Engineer: The target is a DUF2171 domain-containing protein from a Candidatus Aminicenantes bacterium: MNKETLKKGTRIFYGGDMANDEGFGTITSQQTDKFGDFLTIKMDDGREFKSLTPALFSEEYLGHGGTRWVTKEAWEIFRKKTFARFIESAKATK

The starting minibinder is: SLLARVRRAFAAAEKEEDAEDVFYRFLLTLARKGIAHPGEDEDGRFVLEIPSDSSPEERARKRAELKELLEEAARHSANPELKEALRLYIEKHF

Backbone model:
């Protein structure tokens, strides 16, 4: 994902994994050095994730393929679209 | 148990916004456990797909588990539109 989008203050969604629960958080820093760009995220529940790269972030949330880091905006778009698509699909005559 | 969590979550979600949220969190759970994830059929309609790297034995088990979870959600959903959509989806795909 574009590091310009992943600035300090950006709200994010973390989809979780086997060891870590899902939740919302905020990017608290973005730093660049000779090894690349790195993010620190503070979760609303108090967890902190350090040394994350922008490459871990998907521009769209697809709802599969394991854990996903996305912006809160992308999460909202997927959630609403997916619910509507499920309702439409279930009601289709075929 | 997972079934008990599904029952409580869907039973608590009467308003449209809550139904959207519980269905989304249900999808997250399915994907995280490797049971199924959002996909599309040949008409571009929403379906739940069992991971393609599952063995025949795993696919049979995951299909049975998916059906059971969908049935629990449909039985206990407090939101009428989501409840009917779940019922229709099960009838069409199982």
């Amino acid at each position: 994902m574009n590091k310009e989008t992943l600035k300090k203050g950006t709200r994010i969604f973390y989809g979780g994994d086997m060891a870590n629960d899902e939740g919302f958080g905020t990017i608290t820093s973005q730093q660049t050095d000779k090894f690349g760009d790195f993010l620190t995220i503070k979760m609303d529940d108090g967890r902190e994730f350090k040394s994350l790269t922008p490459a871990l972030f998907s521009e769209e949330y697809l709802g599969h393929g394991g854990t996903r880091w996305v912006t809160k905006e992308a999460w909202e778009i997927f959630r609403k679209k997916t619910f509507a698509r499920f309702i439409e699909s279930a009601k289709a005559t075929k | 148990s997972l079934l008990a969590r599904v029952r409580r979550a869907f039973a608590a979600a009467e308003k449209e916004e809550d139904a959207e949220d519980v269905f989304y969190r249900f999808l997250l759970t399915l994907a995280r456990k490797g049971i199924a994830h959002p996909g599309e059929d040949e008409d571009g309609r929403f379906v739940l797909e069992i991971p393609s790297d599952s063995s025949p034995e795993e696919r049979a088990r995951k299909r049975a588990e998916l059906k059971e979870l969908l049935e629990e959600a449909a039985r206990h959903s407090a939101n009428p539109e989501l409840k009917e959509a779940l019922r229709l989806y099960i009838e069409k795909h199982f």

How does it sit?

Analyst: Every structure and every gain, loss or tie here is computed, not measured. The binder's second and fourth helices lie against a target helix, with binder Phe23, Leu82, Ala85, Leu86 and Tyr89 around target Phe86. Binder Tyr24 reaches target Trp75 and Phe78, while binder Asp21 and Arg25 form salt bridges with target Arg79 and Glu22, respectively.

Engineer: Any binding penalty from Glu20Gln, Ala31Glu and Tyr89Trp together?

Analyst: None; the prediction is a bonus, making this the incumbent. In helix 2, Gln20 adds target Arg79 and Lys80 to its Phe83 contact, and Glu31 gains a salt bridge to target Arg68 and a hydrogen bond to His64's backbone. In helix 4, the larger Trp89 reaches target Ala90 as well as Phe86. Any of them could be responsible.

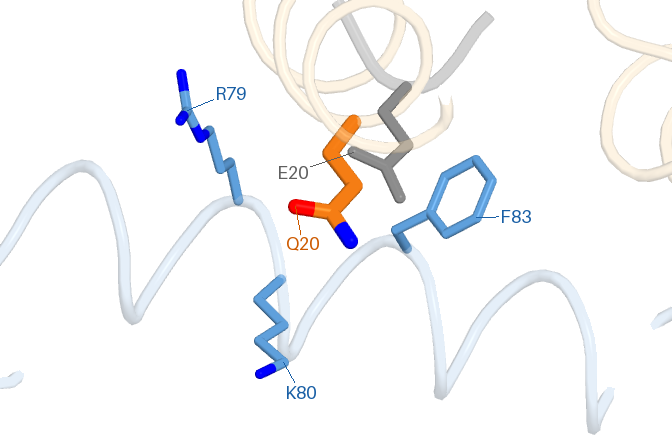
Glu20Gln beside target Arg79, Lys80 and Phe83, with the old side chain gray, the new one orange and target residues blue. The close-ups each come from a single predicted structure, whose polar contacts are dashed; a bond that most other predictions lack is treated as absent in the text.

Engineer: Does combining Leu27Phe, Asn79Asp and Leu88Tyr hurt or help?

Analyst: It hurts predicted binding badly. Binder Leu27 and Asn79 only graze the target, while Leu88 rests against target Ala90 and Lys91. The variant cannot be placed reliably, so there are no new contacts to explain the loss.

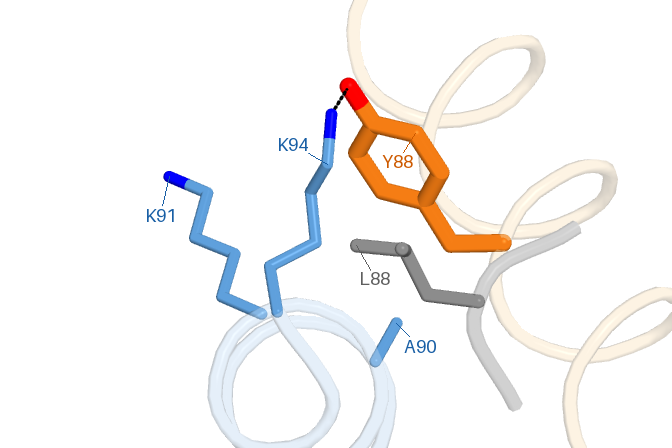
Leu88Tyr with target Ala90, Lys91 and Lys94.

Engineer: In what direction would Arg25Lys, Ala85Asp and Leu88Phe move binding?

Analyst: Sharply downward, in the prediction. Lys25 loses arginine's hold on target Glu22 and Trp75, and Phe88 loses target Lys91 and only brushes Ala90. Asp85 gains a salt bridge to that lysine but puts charge against the target's hydrophobic Phe86 and Ile87, which may be costly.

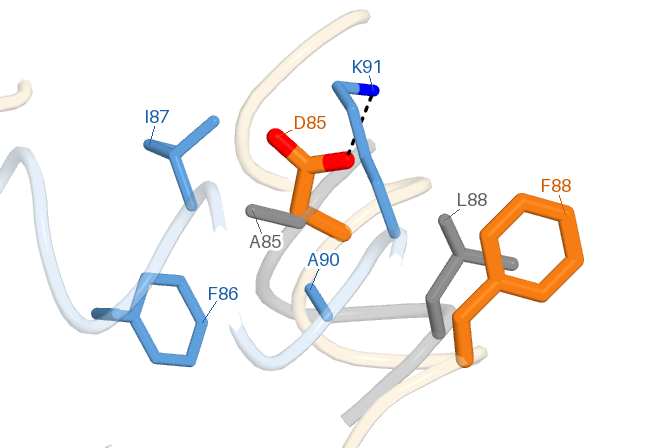
Ala85Asp and Leu88Phe with target Phe86, Ile87, Ala90 and Lys91.

Engineer: What is the expected outcome of Glu17Phe?

Analyst: Probably diminished binding. The ring lies against target Arg79, which the glutamate hardly reaches, but binder Asp21 and Tyr24 lose hydrogen bonds. An acid may suit this positive neighborhood better.

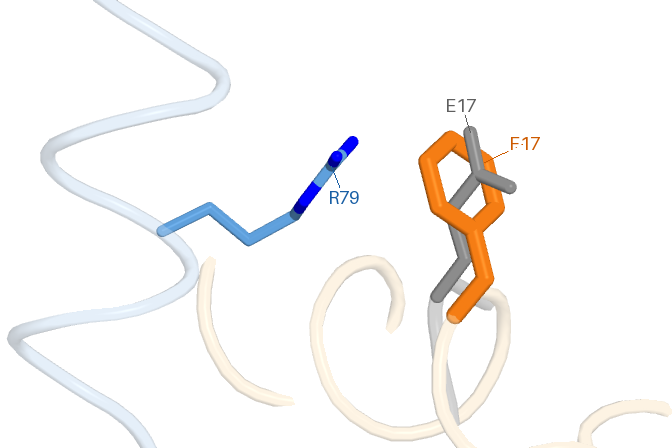
Glu17Phe beside target Arg79.

Engineer: Is there a penalty for Arg45Asp?

Analyst: None is predicted, and no bonus either. This strand position trades contact with target Ala92 and a hydrogen bond to Lys94's backbone for a salt bridge to Lys94, apparently an even exchange. The incumbent keeps arginine.

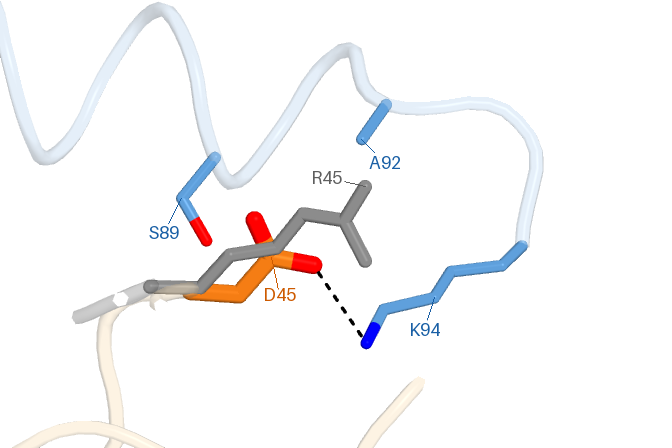
Arg45Asp with target Ser89, Ala92 and Lys94.

Engineer: Does Gln20Asn hurt or help?

Analyst: It hurts predicted binding. The shorter amide hydrogen-bonds to target Arg79 but no longer reaches Lys80, and binder Asp21 loses its bonds to target Trp75 and Arg79. Glutamine's length seems to accommodate that network better.

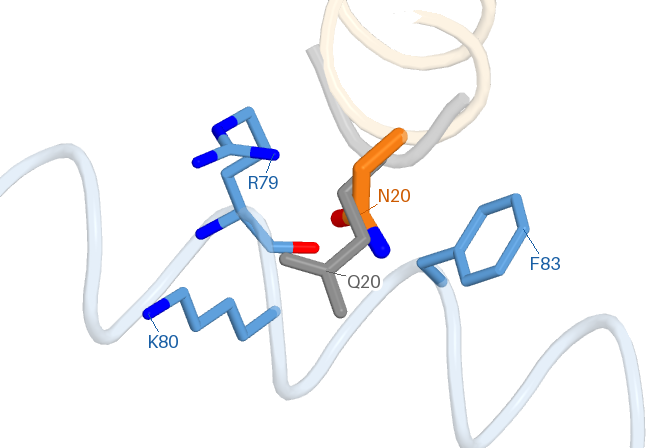
Gln20Asn with target Arg79, Lys80 and Phe83.

Engineer: Which way, if any, would Arg25Trp move binding?

Analyst: Downward, as modelled. Arginine pairs with target Glu22 and lies against Trp75, whereas tryptophan only skims Glu22. Aromatic bulk appears to be a poor replacement for that long, charged side chain.

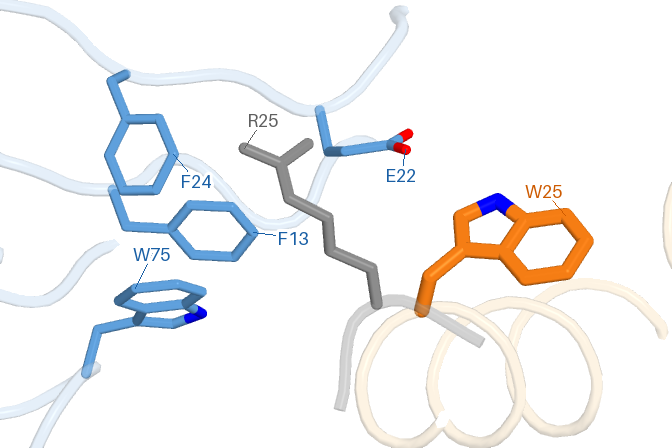
Arg25Trp with target Phe13, Glu22, Phe24 and Trp75.

Engineer: What should we expect from Asp21Glu, Leu27Tyr and Arg45Ala?

Analyst: Probably weaker binding. Glu21 keeps the salt bridge to target Arg79 but lacks the hydrogen bond to Trp75. Tyr27 settles against target Thr82, which binder Tyr24 loses, and Ala45 gives up target Ala92 and Lys94. This trial cannot apportion the blame.

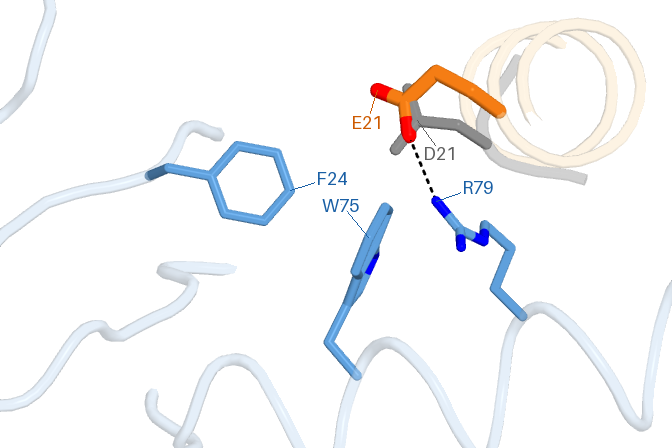
Asp21Glu with target Phe24, Trp75 and Arg79.

Engineer: Any binding penalty from Tyr24Val?

Analyst: None; it is a predicted bonus and becomes the incumbent. Valine gives up target Leu62, including a backbone hydrogen bond, but keeps Trp75, Phe78, Arg79 and Thr82. Binder Gln20 now hydrogen-bonds to target Arg79 and binder Phe23 meets target Phe83, though binder Glu31 loosens. A compact hydrophobic side chain may let helix 2 seat better.

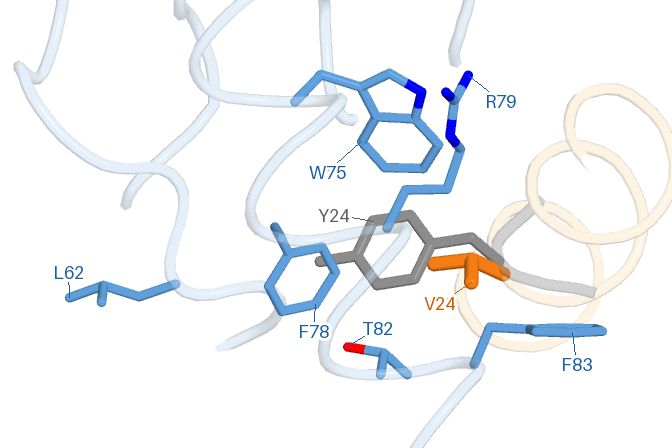
Tyr24Val with target Leu62, Trp75, Phe78, Arg79, Thr82 and Phe83.

Engineer: Does Ser52Ala help or hurt?

Analyst: Neither, by the prediction, so serine stays. Neither side chain makes lasting contact with the target from this loop.

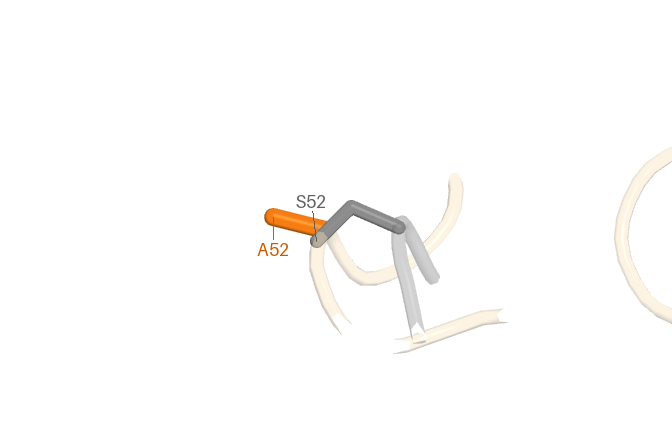
Ser52Ala, with no target residue near enough to draw.

Engineer: In what direction would Gln20Leu with Asp21Met move binding?

Analyst: Steeply downward, as computed. Leu20 lies against target Arg79, Lys80 and Phe83 but cannot donate or accept a side-chain hydrogen bond. Met21 loses both the salt bridge to target Arg79 and the hydrogen bond to Trp75. Together they probably deprive this patch of needed polar partners.

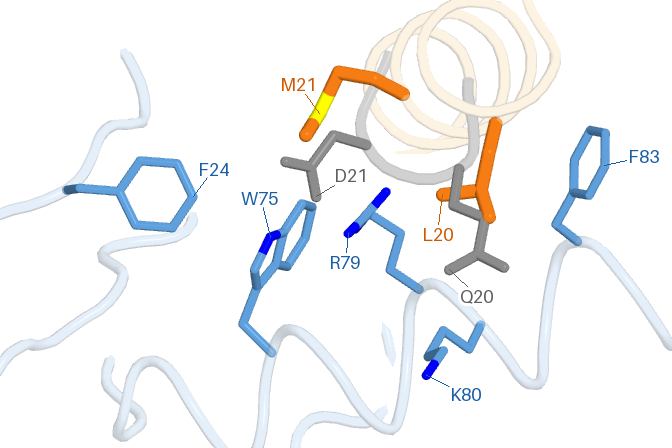
Gln20Leu and Asp21Met with target Phe24, Trp75, Arg79, Lys80 and Phe83.

Engineer: What is the expected outcome of Arg25Pro and Glu40Asp?

Analyst: Probably diminished binding. Asp40 preserves the salt bridge to target Arg85, but Pro25 abandons target Phe13, Glu22 and Trp75. Proline can also distort a helix, making it the likelier cause, though it is not isolated here.

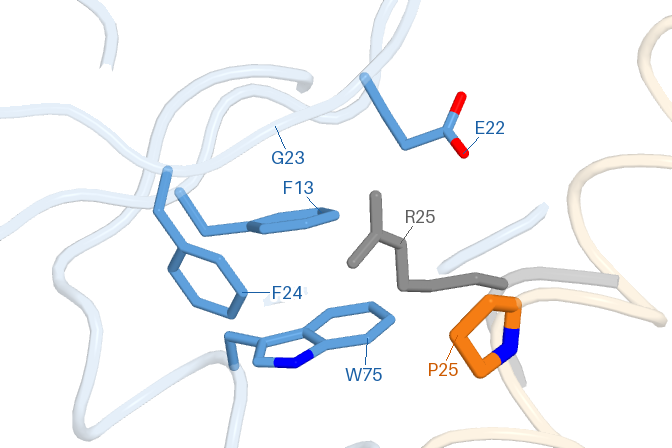
Arg25Pro with target Phe13, Glu22, Gly23, Phe24 and Trp75.

Engineer: Does Asp18Ala carry a penalty?

Analyst: No predicted penalty, and no bonus. Although in helix 2, this position has no persistent target contact before or after. The incumbent stands.

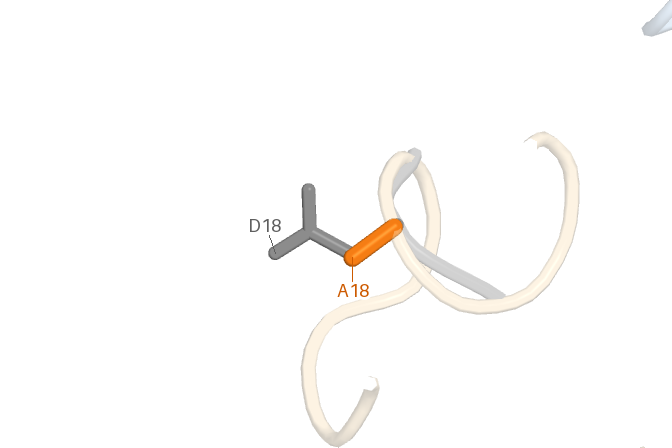
Asp18Ala, with no target residue close enough to show.

Engineer: Do Leu28Asn, Phe46Trp and Leu82Tyr together hurt or help?

Analyst: They hurt, in the prediction. Asn28 trades nonpolar contact with target Phe13 and Trp75 for hydrogen bonds to Glu22 and Tyr61. Trp46 keeps phenylalanine's contacts, while Tyr82 shifts from target Phe86 to Ile87. Binder Gln20 and Asp21 also lose their bonds to target Arg79, so several causes are plausible.

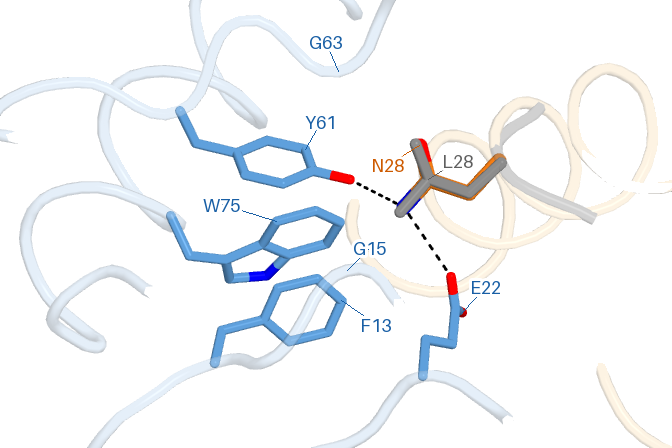
Leu28Asn with target Phe13, Gly15, Glu22, Tyr61, Gly63 and Trp75.

Engineer: Where would Glu31Asp move binding?

Analyst: Predicted binding stays about level, and glutamate remains. In this incumbent, Glu31 only brushes target His64, and Asp31 similarly brushes Gly63, so little seems at stake.

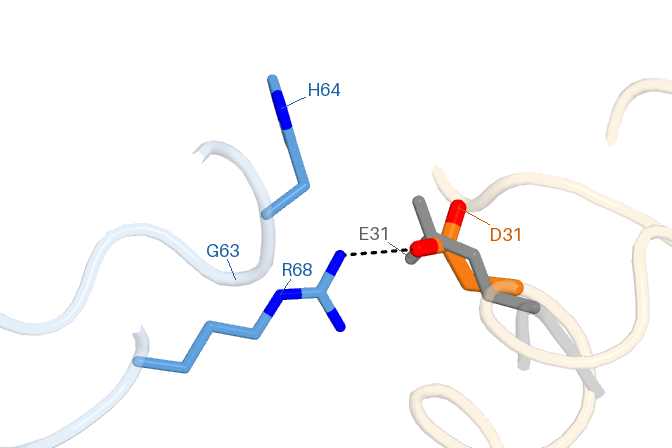
Glu31Asp with target Gly63, His64 and Arg68.

Engineer: What is expected from Asp21Glu with Thr29Val?

Analyst: Probably improved binding, and both are kept. The longer Glu21 retains the bonds to target Trp75 and Arg79 and also reaches target Phe24. Val29, like threonine, only grazes target Glu22, which gains a salt bridge from binder Arg5. Asp21Glu also appears in an earlier losing combination, alongside Tyr24, so its effect may depend on context; neither trial isolates it.

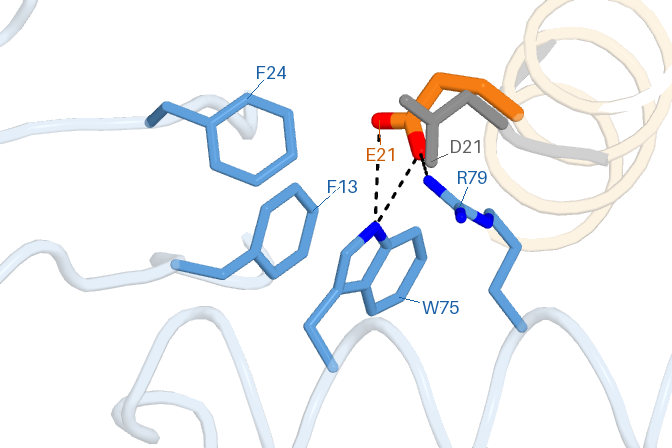
Asp21Glu with target Phe13, Phe24, Trp75 and Arg79.

Engineer: Which design is best overall?

Analyst: The one carrying Glu20Gln, Asp21Glu, Tyr24Val, Thr29Val, Ala31Glu and Tyr89Trp, predicted to bind far better than the start, with a confidently modelled interface: SLLARVRRAFAAAEKEEDAQEVFVRFLLVLERKGIAHPGEDEDGRFVLEIPSDSSPEERARKRAELKELLEEAARHSANPELKEALRLWIEKHF

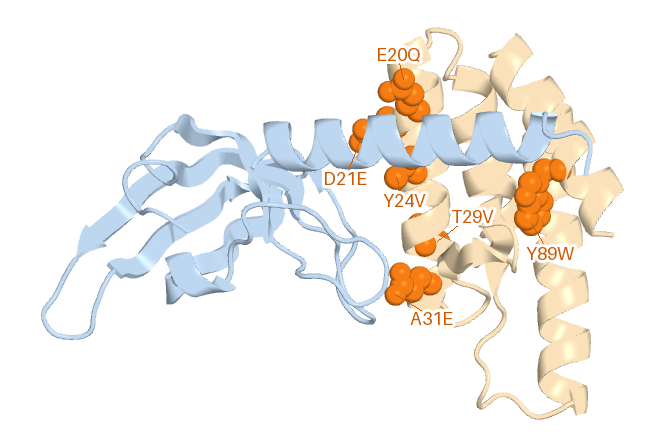
The final complex, with the target pale blue, the binder pale orange and side chains that differ from the start as orange spheres.

Engineer: What does this target want from a binder?

Analyst: The predictions favor hydrophobic contact along its helix, flanked by matched polar groups. On binder helix 2, that means glutamine at 20 and an acid at 21 for target Arg79 and Trp75, compact valine at 24, and arginine at 25 for target Glu22. Binder Leu28 covers target Phe13 and Trp75, while binder Phe23, Phe46, Leu82, Ala85, Leu86 and Trp89 surround target Phe86. Binder positions 18, 31, 45 and 52 tolerate the single substitutions tried.

The predictions disfavor phenylalanine at 17, shortening Gln20, making 20 and 21 both nonpolar, and replacing Arg25. Charge at 85, a polar residue at 28 and aromatics at 27, 82 or 88 also warrant caution, though that evidence comes only from combined substitutions.